Our target is a SUKH-3 immunity protein from an actinomycete toxin-antitoxin system.

Here is its sequence: MEQDTRNGTAPLVRDVLPVLTAELVRLLEEEGERELAICAHDLRIVADCGCGDDFCQSFYTEPRPHGPYGPGHRNVCLVVDRGYLILDVVHGRIMFVEVLDRPELRPALTAALAAARAAASPTPPTGAEA

And here is our starting binder, a nanobody: EVQLVESGGGLVQPGGSLRLSCAASGFSLRYFHMGWFRQAPGQEREFVALISNSGDRTDYSDSAKGRFTISRDNAKNTVYLQMNSLKPEDTGVYFCAATATAHFTTDENYMAYWGQGTQVTVSS

Backbone model:
Amino acid sequence: MEQDTRNGTAPLVRDVLPVLTAELVRLLEEEGERELAICAHDLRIVADCGCGDDFCQSFYTEPRPHGPYGPGHRNVCLVVDRGYLILDVVHGRIMFVEVLDRPELRPALTAALAAARAAASPTPPTGAEA
Amino acid sequence: EVQLVESGGGLVQPGGSLRLSCAASGFSLRYFHMGWFRQAPGQEREFVALISNSGDRTDYSDSAKGRFTISRDNAKNTVYLQMNSLKPEDTGVYFCAATATAHFTTDENYMAYWGQGTQVTVSS
């Protein structure tokens, strides 16, 4: 926890959602995606999906793209017992983690995103911000 | 385990109609935006129609507008493409595809699941 505050870096998925991180690493190894499994240890929660659906706990692990990801983009669909885990991968980089029907993850994800936003906008709270 | 299976393709005369179905197994369509894509021989696959997970939004290619209707029945875990006023240029293999709700997009690279396709041939 103290390590994340040194550089203003987005929260680590392994710190916020350790069960999900372990699941991602295991499933990626089972799929033969060893390089992605190594990268999954160091994913950061950069932004929420913005979709607003109650069943969606998805988040960006790299900055939001300004358009399509382009060449080298592929989905990695991971088989889970409940819900859905799907990765957007571009040239071996995990860009987005699609998490569907995993509502138990939402409180920790929401808190991490709120903390990241507060750190990025450290204006003293004196009034409503839009 | 996850499968999308298209059906309803076939041979039809110009001006005719076909109804394509896409049945999902191993996952629930209610979490996914669904689309139809098509590919003619020697050509790149192209977008045809897209419907949001709730069914509130639809999008169509220019060639499909006014002639094709995408719909979904989440209780039956099935998506449909009603194709009317068919033309020879509609000939091709039609694919059903699914993308997760964060990506309401016609870009096929966002589609997580694909069906095997069903052949549609429009010929006199």

Numbering runs sequentially along each chain. The target site spans strands carrying His73, Asn75, Cys77, Tyr84, Ile86, Asp88, Phe96, Glu98 and Leu100, with loops contributing residues such as Asp53, Phe55, Ser58 and Asp101. Every structure and binding effect we discuss is computed, not measured.

## Trial 1: Y31I and F32V

We begin in CDR1 with Y31I and F32V. Binder Tyr31 lies against target Phe55 and Tyr84 and hydrogen-bonds to Asp101; binder Phe32 touches target Tyr84 and Ile86. With these swaps, predicted binding appears greatly diminished. No reliable pose emerges, and we cannot apportion the loss between them.

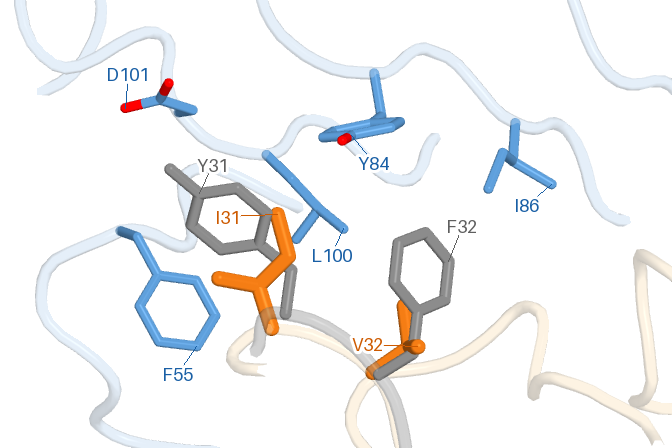
Y31I and F32V are overlaid on the earlier pose near target Phe55 and Tyr84, with old side chains gray, new ones orange and target residues blue. Only one of the repeated predictions is pictured each time, with dashes for its possible hydrogen bonds; the discussion ignores those that don't recur across predictions.

## Trial 2: F27Y and A100K

Binder Phe27 rests on target Tyr84, and binder Ala100, in CDR3, on target Glu98. We evaluate F27Y with A100K, and the result is a far looser predicted binder than the running best. Its placement is uncertain. Lysine might be too long here despite the nearby acid, but the added hydroxyl could also be responsible.

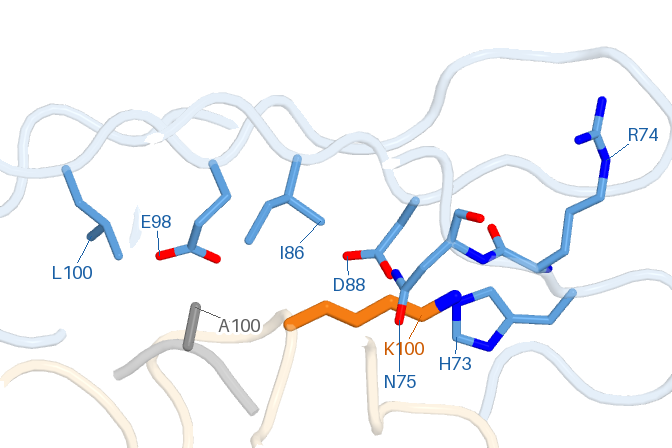
A100K is overlaid on the earlier pose near target Asp88 and Glu98.

## Trial 3: N109L

N109L replaces a CDR3 asparagine that leans on target His73. This binder is predicted to roughly match the running best, so we keep asparagine. Leucine preserves the contact and adds a backbone hydrogen bond to His73, suggesting that the amide side chain is dispensable.

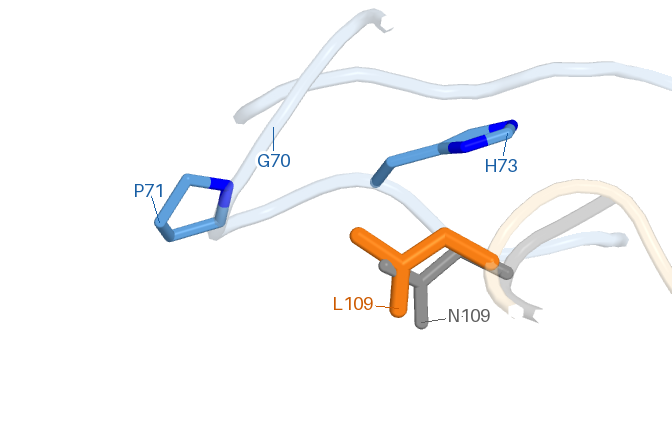
N109L appears beside target His73.

## Trial 4: A102Y

Binder Ala102, in CDR3, sits against target Phe96. In the presence of A102Y, modelled binding appears diminished. We get no dependable pose, but a ring may overcrowd a space that accommodates a methyl group.

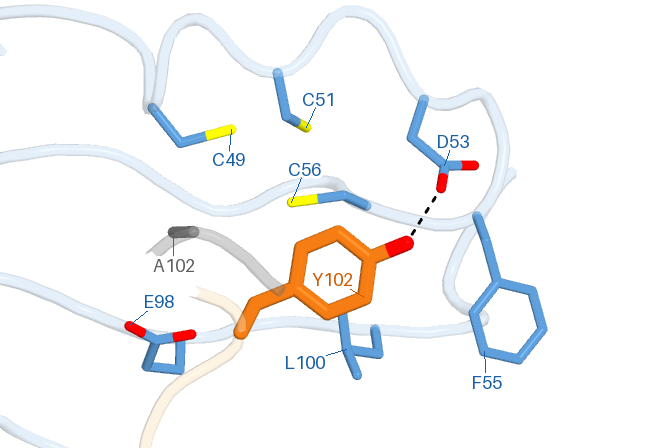
A102Y is shown near target Cys51, Phe55 and Glu98.

## Trial 5: M111Q

Now it is M111Q under evaluation, at a CDR3 methionine that only grazes target Asn75. We get a looser predicted binder than the running best, with no settled pose. So faint a contact hardly explains this; perhaps a hydrophobic residue supports the loop itself.

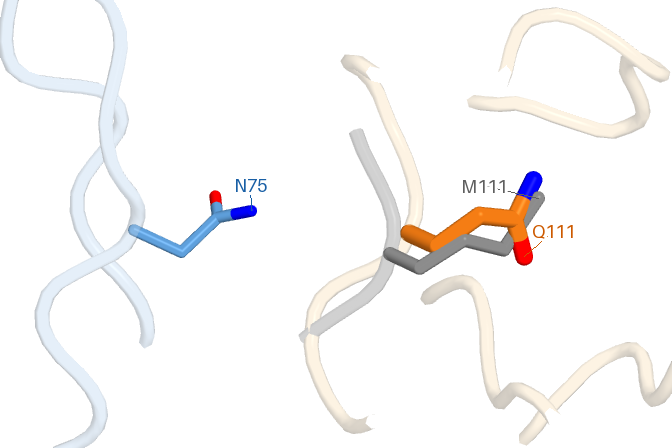
M111Q appears beside target Asn75.

## Trial 6: S28D, A100G and M111F

Next come S28D, A100G and M111F together. Binder Ser28 makes a backbone hydrogen bond to target Tyr84, while Ala100 meets target Glu98 and Met111 skims target Asn75. This binder is predicted to outbind the running best, and all three swaps carry forward.

Asp28 keeps the backbone bond, Gly100 just brushes target Glu98 and Leu100, and Phe111 scarcely reaches Asn75. These contacts don't explain the gain, and no single swap can claim it.

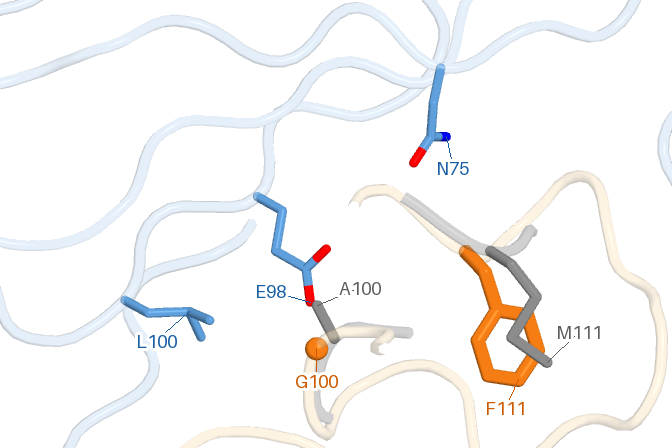
A100G and M111F are shown with target Asn75, Glu98 and Leu100.

## Trial 7: A112N

Binder Ala112, in CDR3, now nestles against target Asn75 and Ile86, with a backbone hydrogen bond to Asn75. With A112N, computed binding appears diminished. The pose is unresolved, but a polar amide may be poor company for the hydrocarbon side chain of Ile86.

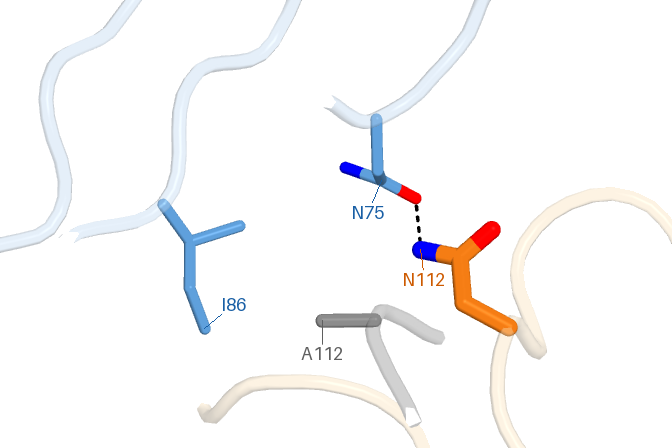
A112N appears with target Asn75 and Ile86.

## Trial 8: A102Y and Y113D

Here we evaluate A102Y with Y113D. Binder Ala102 touches target Phe96, and binder Tyr113 lies on target Cys77 and Ile86. The predicted result is a much looser binder than the running best, without a trustworthy pose. A102Y alone cost less, though in an earlier design, so placing a charge by this nonpolar patch probably adds harm.

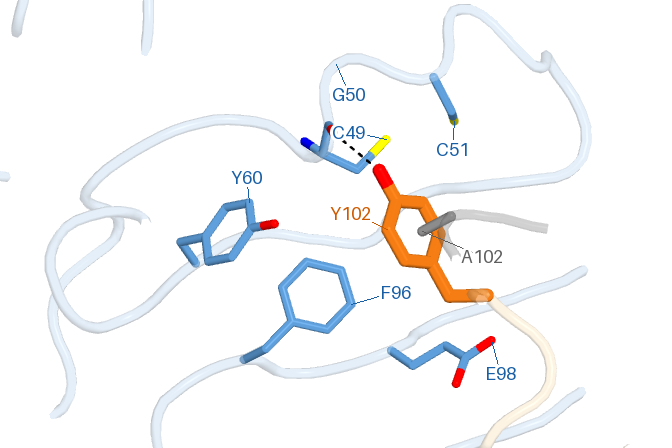
A102Y is drawn near target Tyr60, Phe96 and Glu98.

## Trial 9: A102W

A102W puts tryptophan where alanine meets target Phe96. This binder is expected to underperform the running best by a wide margin. Its contacts are uncertain, but tyrosine and tryptophan together suggest that room here is limited.

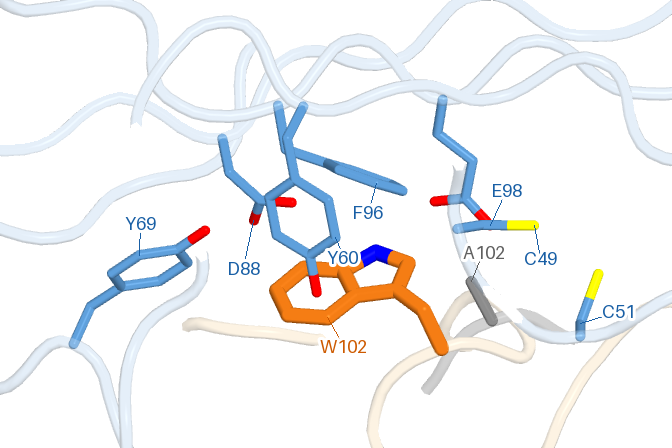
A102W is shown near target Tyr60, Tyr69 and Phe96.

## Trial 10: Y31N

We return to binder Tyr31, which contacts target Phe55, Tyr84 and Asp101. In the presence of Y31N, predicted binding appears sharply diminished. No clear pose results. Asparagine may give up the ring's packing while leaving a polar group poorly accommodated.

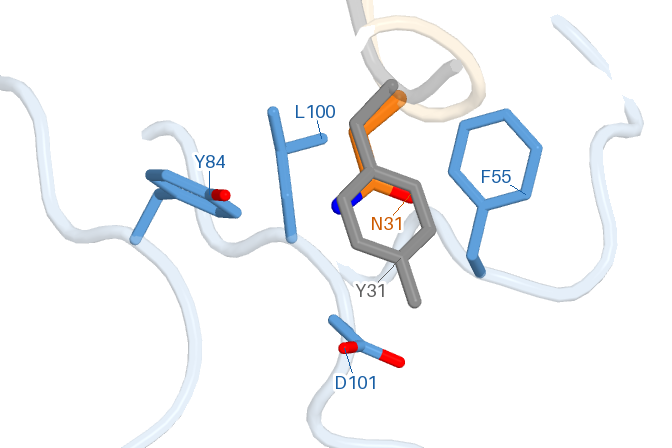
Y31N appears with target Phe55, Tyr84 and Asp101.

## Trial 11: F32L

It is F32L we evaluate next, where the binder's ring now touches target Tyr84 and Leu100. The result is a looser predicted binder than the running best. Leucine keeps Tyr84 but loses Leu100, although binder Ala102 gains a backbone hydrogen bond to target Glu98. The broader ring probably fills this space better.

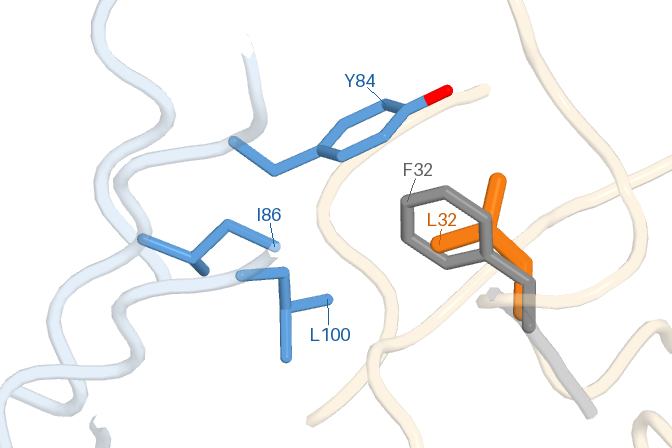
F32L is shown with target Tyr84, Ile86 and Leu100.

## Trial 12: A112V

A112V revisits the alanine beside target Asn75 and Ile86. This binder is predicted to outbind the running best by a large margin, and we keep the swap.

Valine touches both residues, though the backbone bond to Asn75 goes. Binder Ala102 gains packing and a backbone hydrogen bond with target Glu98, and binder Tyr110 reaches target Asp88. Meanwhile, binder Phe32 leaves target Leu100, and binder Tyr113 leaves target Ile86. Since similarly sized asparagine fared poorly, the likely benefit is extra nonpolar surface against Ile86.

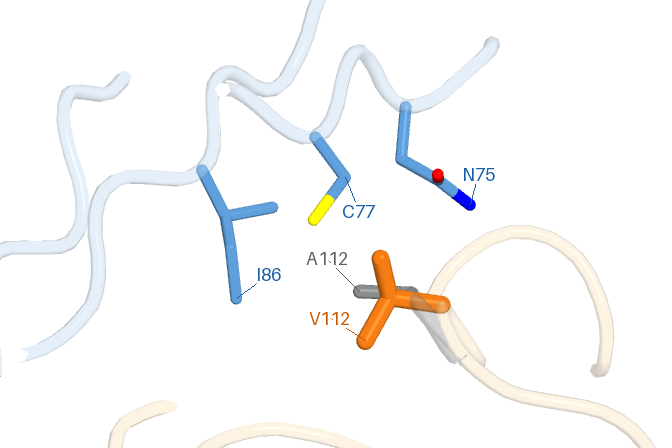
A112V appears with target Asn75, Cys77 and Ile86.

## Trial 13: Y113L

Binder Tyr113 still rests on target Cys77. With Y113L, modelled binding appears greatly diminished. Leucine finds no lasting target contact, and binder Tyr110 loses target Asp88. Hydrophobicity alone seems insufficient; tyrosine's reach or shape may help position the loop.

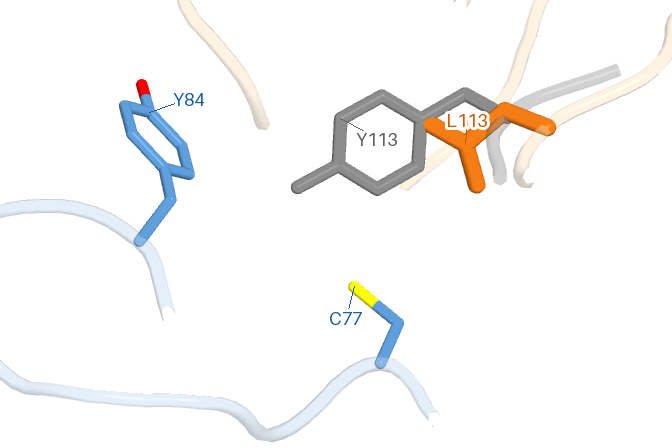
Y113L is drawn with target Cys77 and Tyr84.

## Trial 14: D28T

Now we evaluate D28T, where binder Asp28 has a backbone hydrogen bond to target Tyr84. The predicted result is about as tight a binder as the running best, so aspartate stays. Threonine keeps that bond and also bonds to Tyr84 through its side chain. Binder Phe32 regains target Leu100, while binder Ala102 loses packing against target Glu98. These changes may offset one another.

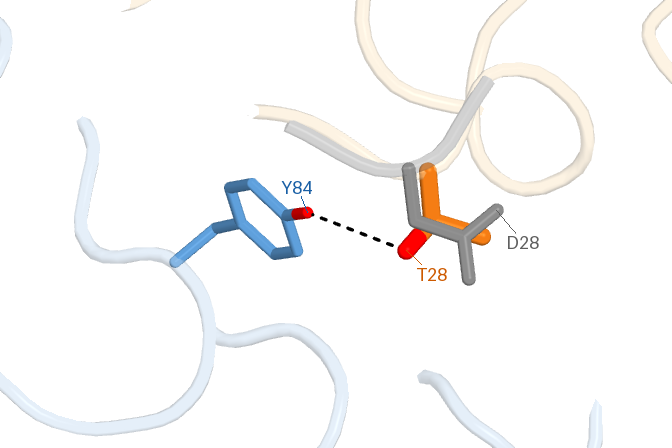
D28T appears beside target Tyr84.

## Trial 15: T101V and A102S

Binder Thr101 touches target Phe55, binder Ala102 touches target Phe96 and Glu98, and both make backbone hydrogen bonds to Glu98. The binder with T101V and A102S is predicted to outbind the running best, and both swaps carry forward.

The backbone bonds persist, and Val101 now meets target Cys56. Ser102 retains alanine's contacts while hydrogen-bonding to target Ser58 and Glu98. A small hydroxyl plausibly fits where rings did not, though valine may share the credit.

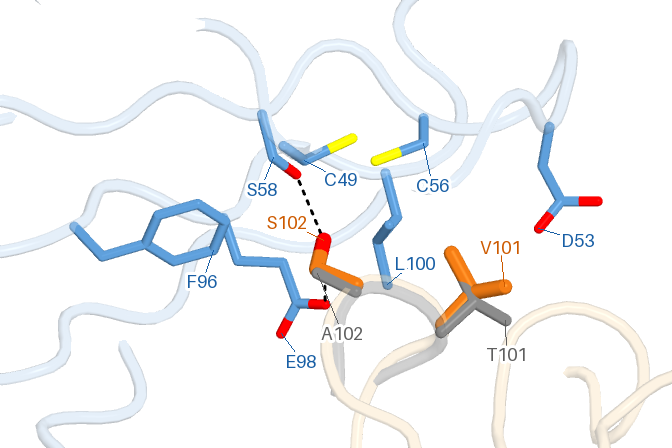
T101V and A102S are shown with target Cys56, Ser58 and Glu98.

## Trial 16: S102A, F111M and V112A

S102A, F111M and V112A restore starting residues. Binder Ser102 bonds to target Ser58 and Glu98, Phe111 now has a backbone hydrogen bond to target Asn75, and Val112 touches target Asn75 and Ile86. With these swaps, predicted binding appears severely diminished.

The hydroxyl's bonds vanish, binder positions 109 and 111 lose their backbone bonds to Asn75, and Ala112 touches only Ile86. That fits valine's earlier benefit, but we cannot separate the effects here.

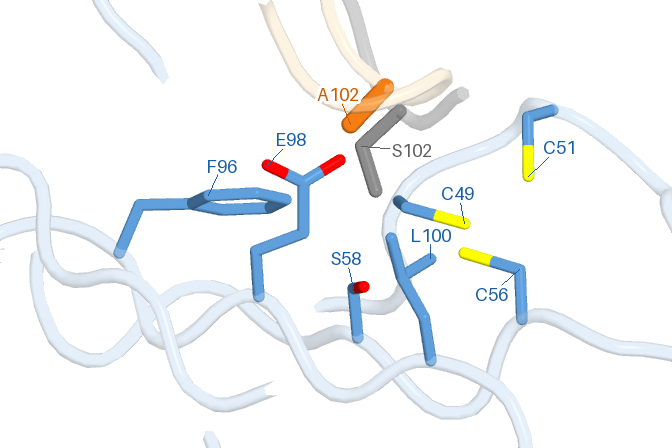
S102A appears with target Ser58, Phe96 and Glu98.

## Trial 17: T99V and N109S

Under evaluation now are T99V and N109S. Binder Thr99 has no persistent target contact, while binder Asn109 touches target His73 and makes a backbone hydrogen bond to target Asn75. Predicted binding is about as tight as for the running best, and neither swap is kept.

Val99 remains unengaged. Ser109 keeps asparagine's contacts and hydrogen-bonds to His73. Binder His103 gains packing against target Asp88, and binder Tyr110 bonds to target Tyr69's backbone, but binder Val101 loses target Cys56. Added hydrogen bonds need not help, perhaps because they replace bonds to water.

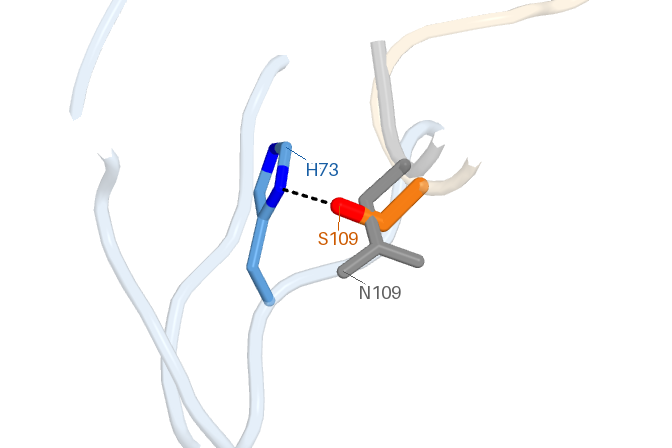
N109S is drawn beside target His73.

## Trial 18: Y31G

Y31G removes the side chain that lies against target Phe55 and Tyr84 and hydrogen-bonds to target Asp101. This binder is predicted to outbind the running best, and we keep glycine.

Gly31 only skims target Phe55 and Leu100. But binder Asp28 now meets Phe55, binder Asn53 in CDR2 hydrogen-bonds to target Asp53, and binder His103 bonds to target Tyr60. Glycine may let the loops settle in a way that asparagine and isoleucine would not, although those were tried in earlier designs.

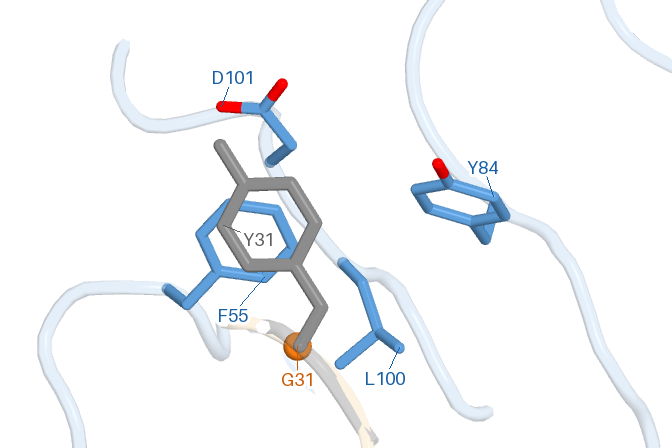
Y31G appears with target Phe55, Tyr84, Leu100 and Asp101.

## What this target wants

Our overall best carries S28D, Y31G, A100G, T101V, A102S, M111F and A112V, and is predicted to bind far better than the start, in a well-defined pose.

Here is its sequence: EVQLVESGGGLVQPGGSLRLSCAASGFDLRGFHMGWFRQAPGQEREFVALISNSGDRTDYSDSAKGRFTISRDNAKNTVYLQMNSLKPEDTGVYFCAATGVSHFTTDENYFVYWGQGTQVTVSS

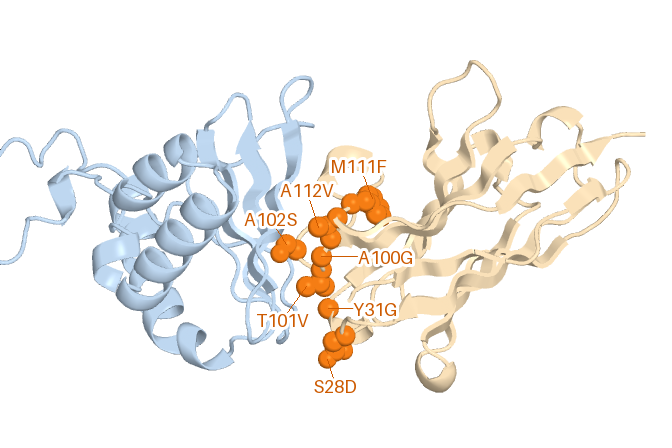
The final complex shows the target in pale blue and the binder in pale orange, with changed side chains as orange spheres.

In the binder's CDR3, the predictions favor compact, nonpolar valine at 112, against target Asn75, Cys77 and Ile86. They favor Val101 paired with small, hydrogen-bonding Ser102, which reaches target Ser58 and Glu98. Backbone bonds tie binder positions 101 and 102 to Glu98, and 109 and 111 to Asn75. Position 109 tolerates different side chains, while 111 seems to prefer a hydrophobic one. Binder His103 and Tyr110 also carry contacts but were never varied.

In CDR1, the favored design holds aromatic Phe27 and Phe32 against target Tyr84, with aspartate or threonine acceptable at 28 and glycine at 31.

The predictions disfavor bulky rings at binder position 102, asparagine at 31 or 112, glutamine at 111, and leucine at 32. They also favor keeping Tyr113, even though it makes no steady target contact in the final complex.